# Designing a minibinder against a Sulfobacillus acetyltransferase

The target was an acetyltransferase (GNAT) family protein from Sulfobacillus.

Target sequence: MAVDAVTFFDRDSRPYLIREATEEDALDIITVIKEVGQEGHFIANEGEYYTLEQQRHILQNRNPAIQLILVALVDNRVIGTLEAIRGTFMKNRHVATMGMVLRPGFRGQGRGTGLINVLEHWARQHEIAKIAISVFETNVSALHFYQRHGFVMEGRRPNQFVIDGKMVAEIFMAKYIGQ

Starting binder sequence: MKRYYTEYRETFRRYQQSLRSDRRFLRRIGGRPRTPRDEEELRSHRVVLDEAFAVMVKYAELAARR

Predicted structure:
Amino acid sequence: MAVDAVTFFDRDSRPYLIREATEEDALDIITVIKEVGQEGHFIANEGEYYTLEQQRHILQNRNPAIQLILVALVDNRVIGTLEAIRGTFMKNRHVATMGMVLRPGFRGQGRGTGLINVLEHWARQHEIAKIAISVFETNVSALHFYQRHGFVMEGRRPNQFVIDGKMVAEIFMAKYIGQ
Amino acid sequence: MKRYYTEYRETFRRYQQSLRSDRRFLRRIGGRPRTPRDEEELRSHRVVLDEAFAVMVKYAELAARR
């Protein structure tokens, strides 16, 4: 079932919209991920993971009960995206793994809250019991953000990435919304 | 004060409270096999969550209008 568009308000009481992505959002999603990846400090993707055609095909053909793709919009412009994918086996279909990015300049204002709330609503609608994410240890603002939203630390994997010539650990976190 | 923004804030708070109540219930039953009573109570929590979410969405939209 598609998730209806939802308005939220940031810390400055300014509205932003959360909705499921459509194929018309493919370029904007790629652009946001590329921009964040080129910063080099927030996600492992270095700028190009999917072609426009690949992203469009995913948006056209995904099973929405398995894969959620959200966009966050300010003034009708995409400023962030969230993806969640549930396990495809009977043993792990209760777990969704997620990732989220916001464009430079659109962070620090609480706009990730809307993305997380819509994700949790979707997860409950689909009998998902656990939402999992990994975060660079150096991404302290993300760690604090997820902790505020009820995620707990599950583990640390040392020396998983090299960022600016330094070994960086991967922090695993999860929010439990069911058994 | 902005029209409907206060109401939106209250509905957001109520939705968050409903989420916490649902988590407390799930922690209480833990990992044990669910009884028919547990399933009925879970359905009841789900209805409350869905209603609270819908109300929040309504007031957010009203608060975003001029």

All structures and binding effects here are model predictions, and experiments might show otherwise.

## The target's N-terminal strands

The first trial changed binder Tyr5 to Glu. In the binder's first helix, the tyrosine had packed against target Phe9 and Ser13 and hydrogen-bonded to that serine. Introducing glutamate sharply decreased predicted affinity. No reliable bound arrangement emerged, probably because a charged carboxylate makes a poor partner for a phenyl ring.

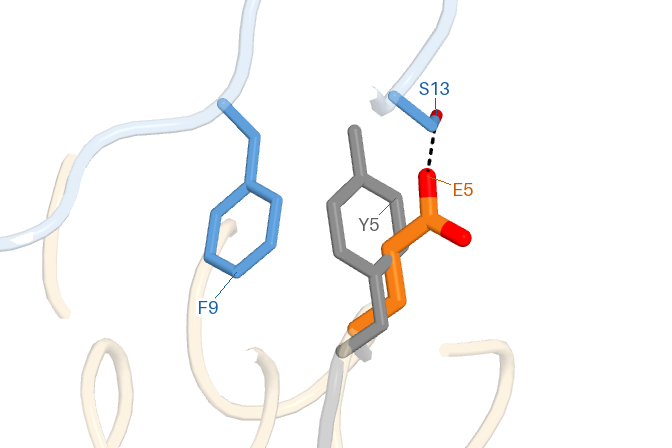
Tyr5 to Glu near target Phe9 and Ser13, with the old side chain gray, the new one orange and target residues blue. Throughout, dashed lines are the polar contacts of just the one model drawn; the description keeps to bonds found in a majority of the models.

Next came binder Phe12 to Met and Arg32 to Ile. Phe12 had rested on target Phe8 and Thr113, while Arg32, in a loop, had no lasting contact. In terms of predicted binding, the pair was a large step backward. The binder could not be placed with confidence. Lost aromatic packing seemed the likelier cause, although neither substitution was tested alone.

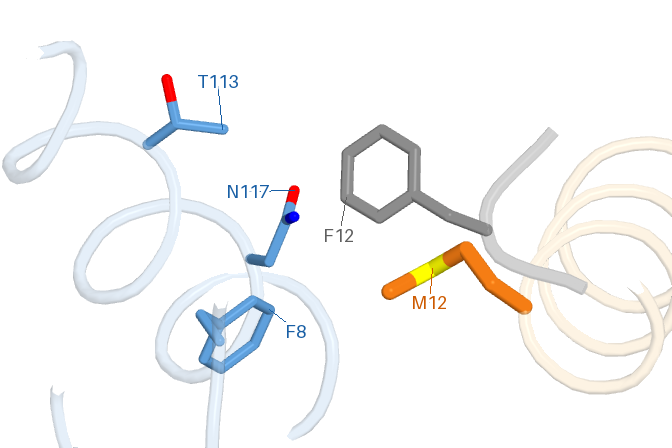
Phe12 to Met near target Phe8, Thr113 and Asn117.

The third trial combined binder Lys2 to Arg with Tyr5 to Leu. Lys2 had made no steady contact, and Tyr5 lay against target Phe9 and Ser13. With both in place, the binder was expected to bind better, and they were carried forward. Arg2 packed on target Phe9 and Pro15, Leu5 still covered Phe9, and binder Arg9 now hydrogen-bonded to Ser13, though binder Arg23 lost its salt bridge to target Glu120. Credit could not be divided, but position 5 seemed to need a nonpolar surface more than a hydroxyl.

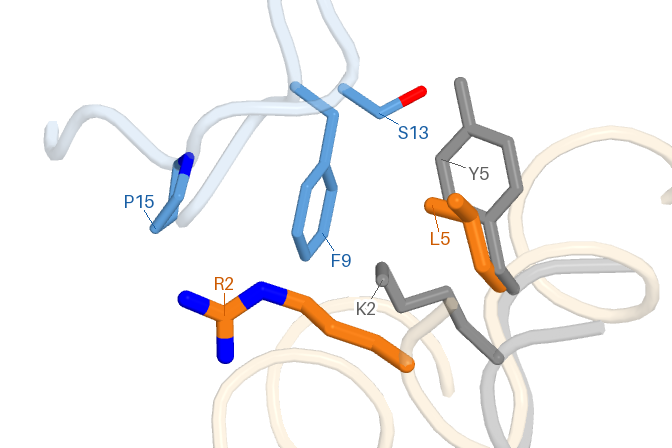
Tyr5 to Leu and Lys2 to Arg near target Phe9, Ser13 and Pro15.

Binder Tyr8 to Phe altered another neighbor of target Phe9. Introducing it decreased predicted affinity relative to the best design so far. The new ring packed on target Phe8 and Phe9, but binder Arg2 lost its contacts and binder Asp50 its hydrogen bond to target Gln125. The hydroxyl may have helped to seat the binder.

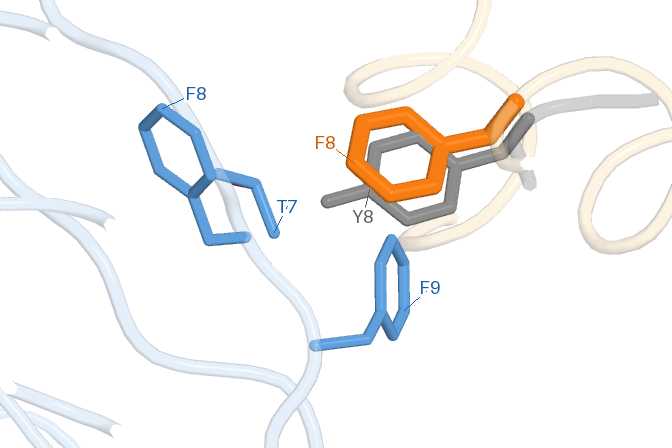
Tyr8 to Phe near target Thr7, Phe8 and Phe9.

## The rim of the interface

Binder Gly30 to Leu was paired with Ala60 to Gly. Gly30, in the loop, had grazed target Gln179, and Ala60, in the second helix, had packed on target Thr7. For modelled binding this was an improvement, and both were kept. Leu30 found no steady partner and Gly60 only brushed target Thr7 and Phe9, so the contacts did not explain the gain.

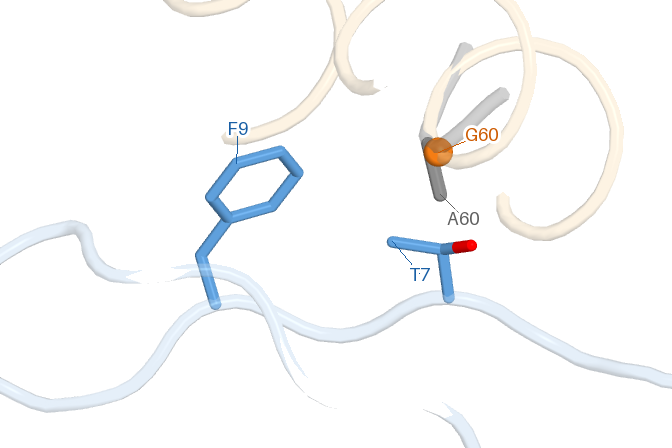
Ala60 to Gly near target Thr7 and Phe9.

Binder Leu19 to Glu replaced a side chain that only lightly touched target Asn117, Glu120 and Arg124. The variant was expected to bind about as well as the best design so far, and was not kept. Glu19 formed a salt bridge with target Lys175 but sat near the negative Glu120, so attraction and repulsion may have cancelled.

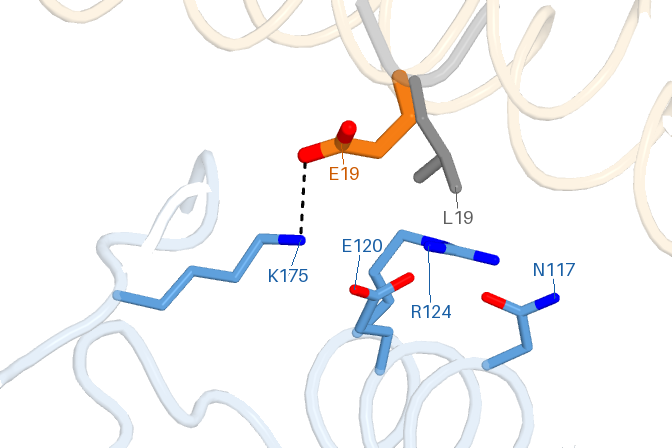
Leu19 to Glu near target Asn117, Glu120, Arg124 and Lys175.

Binder Thr11 to Ser concerned a first-helix residue with no regular target contact. Introducing serine increased predicted affinity, and this became the best design so far. Ser11 also stayed clear of the target, so any benefit was presumably indirect.

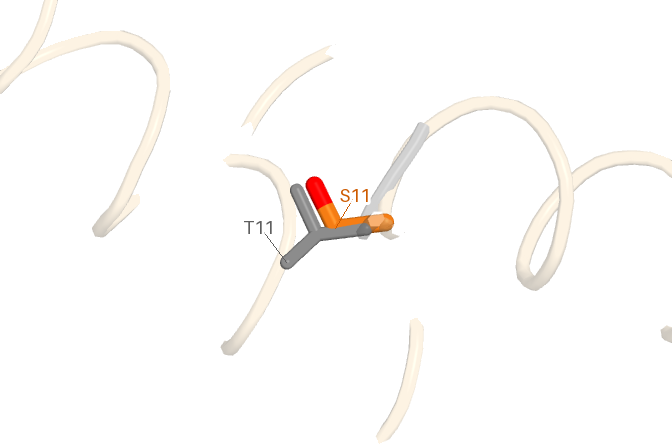
Thr11 to Ser, with no target residue close enough to be drawn.

## The target helix around Arg124

The next trial joined binder Arg2 to His with Tyr15 to Phe. Arg2 had packed on target Phe9 and Pro15, while Tyr15 had packed on target Asn117 and hydrogen-bonded to Arg124. In predicted binding, this was a major setback. His2 retained both partners, and Phe15 packed on target Asn117 and His121 but could not hydrogen-bond. Binder Arg23, Arg34 and Leu42 also lost contacts. The missing hydroxyl was a plausible cause, though His2 could have contributed.

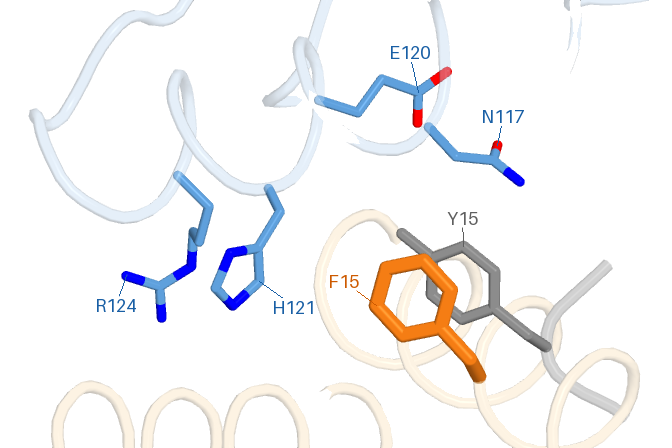
Tyr15 to Phe near target Asn117, Glu120, His121 and Arg124.

Binder Tyr8 to Phe was then combined with Arg46 to Lys. In the best design so far, Tyr8 packed on target Phe8 and Phe9 and hydrogen-bonded to the Phe9 backbone. Arg46 packed on target Arg124 and hydrogen-bonded to its backbone. With these substitutions, the binder was expected to bind far worse. Both hydrogen bonds disappeared, and Lys46 scarcely reached target Arg124 and Gln125. Tyr8 to Phe had already been unfavorable alone, so lysine could not take all the blame.

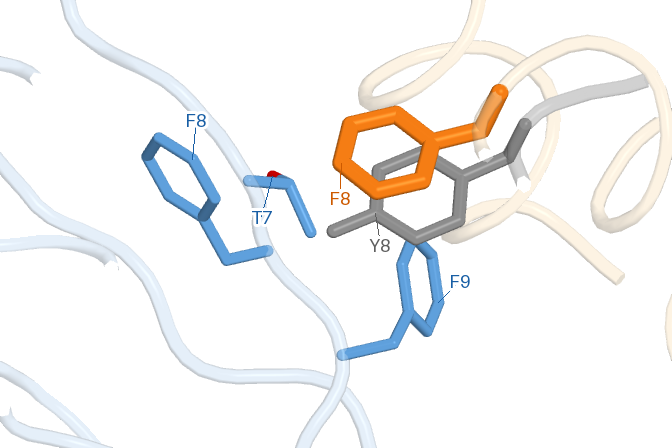
Tyr8 to Phe near target Thr7, Phe8 and Phe9.

Binder Arg46 to Ile probed that same contact with target Arg124 by itself. Introducing isoleucine greatly decreased predicted affinity. Ile46 still packed on Arg124 but lacked the backbone hydrogen bond, and binder Tyr8 and Tyr15 lost their earlier hydrogen bonds too. Arginine's long reach and hydrogen-bonding tip probably anchored the binder in a way that packing alone could not.

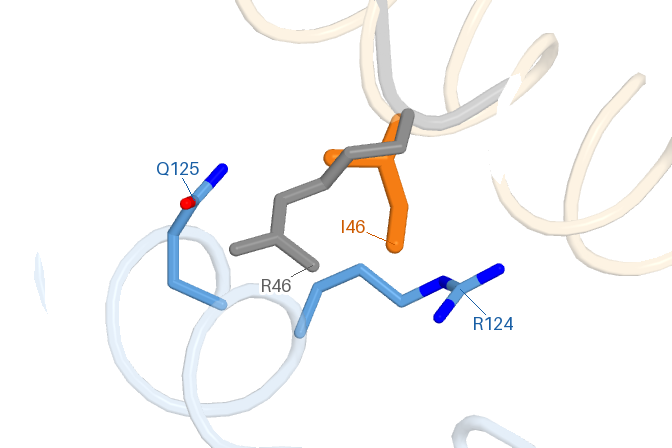
Arg46 to Ile near target Arg124 and Gln125, with the old binder laid onto the new pose.

## The two ends of the binding surface

Binder Arg9 to His was tried with Arg23 to Tyr. Arg9 had hydrogen-bonded to target Ser13, and Arg23 had packed on target Gly150. For computed binding, the pair fell far behind the best design so far. His9 lost touch with the target, Tyr23 lay on target Ile177 and Gly178, and the binder shifted, weakening its hold on target Phe8 and Thr113. Either the shorter histidine or the bulky tyrosine ring might have caused the shift.

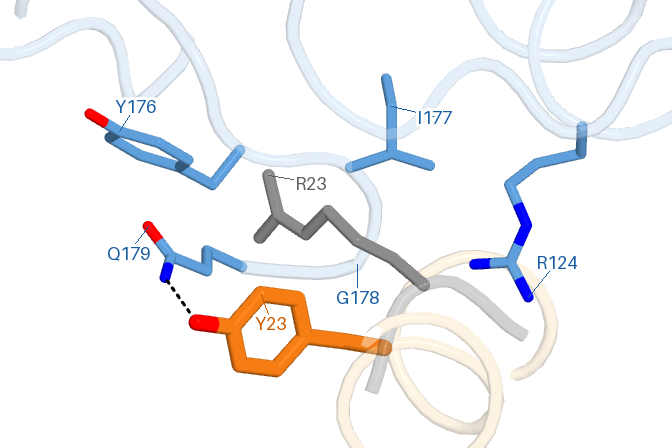
Arg23 to Tyr near target Arg124 and Tyr176 through Gln179, with the old binder laid onto the new pose.

Binder Tyr8 to Asn and Met56 to Phe changed two residues that packed on target Phe8, with Tyr8 also engaging Phe9. This variant was expected to bind much worse. No dependable complex was found. Asparagine removed an aromatic surface, and a rigid phenylalanine may have fitted less well than flexible methionine, but the effects were not separated.

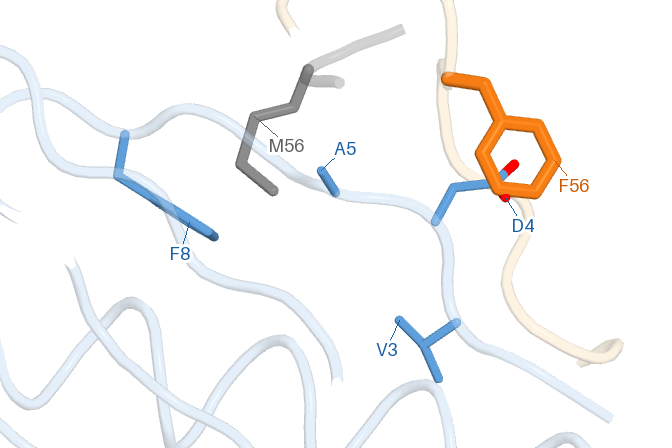
Met56 to Phe near target Val3, Asp4, Ala5 and Phe8, with the variant laid onto the earlier design's pose.

Binder Leu42 to Val and Ala63 to Asn lay at opposite ends of the second helix, where Leu42 had touched target Gly178 and Ala63 target Phe9. Introducing them lowered predicted affinity steeply. The binder's position became uncertain. Valine may have been too short, or asparagine too large and polar beside the ring, and both favor helices less than the residues they replaced.

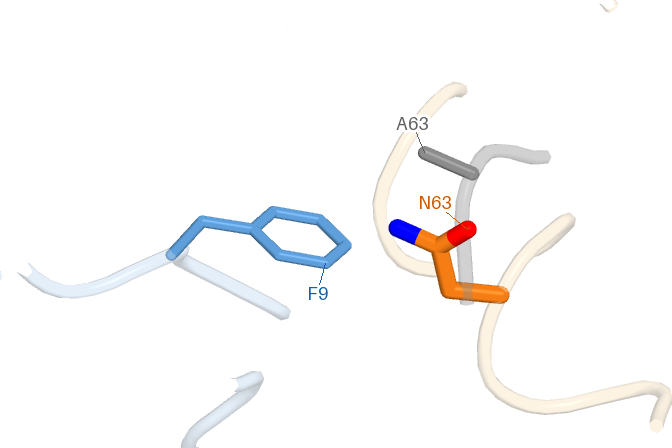
Ala63 to Asn near target Phe9, with the variant laid onto the earlier design's pose.

Binder Phe12 to Leu came with Leu26 to Val. Phe12 had packed on target Phe8 and Thr113, and Leu26 on target Ile177 and Gly178. In terms of predicted binding, this was a step backward. Leu12 merely grazed target Asn117, Val26 packed on target Tyr176 instead, and binder Gln16 lost its hydrogen bond to Asn117. The smaller side chains probably filled their sites less well.

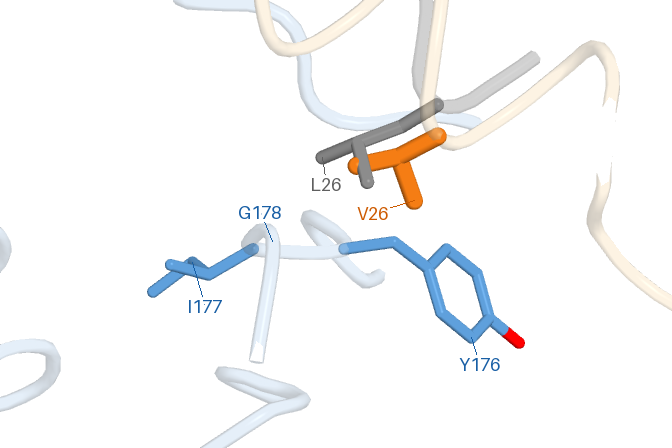
Leu26 to Val near target Tyr176, Ile177 and Gly178.

Binder Arg2 to Leu and Arg46 to Ala replaced the arginines contacting target Phe9 and Pro15 at one site and Arg124 at the other. With both in place, the binder was expected to bind far worse. Neither new residue held a contact, and Gln16 again lost its bond to target Asn117. Both replacements were likely too short, though their separate costs were unknown.

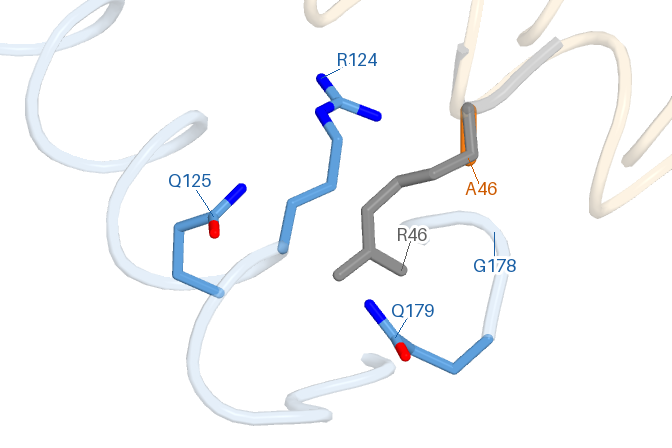
Arg46 to Ala near target Arg124, Gln125, Gly178 and Gln179.

## What the target wants from a binder

The best design overall carried Lys2 to Arg, Tyr5 to Leu, Thr11 to Ser, Gly30 to Leu and Ala60 to Gly. It had a confidently modelled interface and was predicted to bind far better than the starting design.

Final binder sequence: MRRYLTEYRESFRRYQQSLRSDRRFLRRILGRPRTPRDEEELRSHRVVLDEAFAVMVKYGELAARR

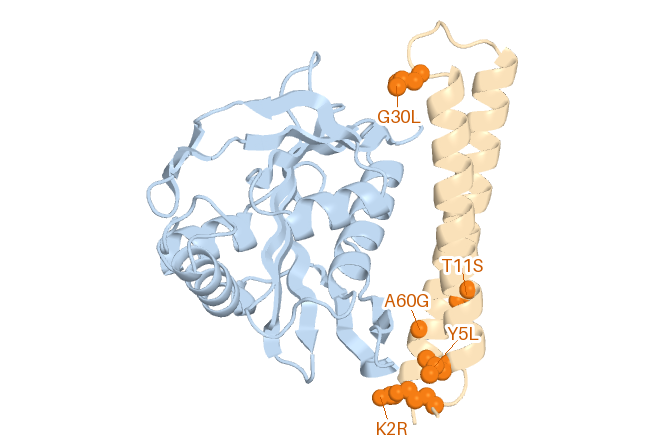
The final complex, with the target pale blue, the binder pale orange and side chains that differ from the start as orange spheres.

The predictions favored covering target Phe8 and Phe9 with nonpolar surface: binder Leu5, Tyr8, Phe12, Met56 and a small Ala63, bordered by Arg2. Around target Asn117 and Arg124, they favored hydrogen-bonding side chains, with Arg46 best supported and Tyr15, Gln16 and Asp50 also engaged. Binder Leu26 and Leu42 covered the target's C-terminal end.

The clearest things to avoid, each tested alone, were a negative charge at binder position 5, loss of the Tyr8 hydroxyl and a nonpolar replacement for Arg46. Paired substitutions also argued, less directly, for keeping the Phe12 ring, the Tyr15 hydroxyl and the arginines at positions 2, 9 and 23.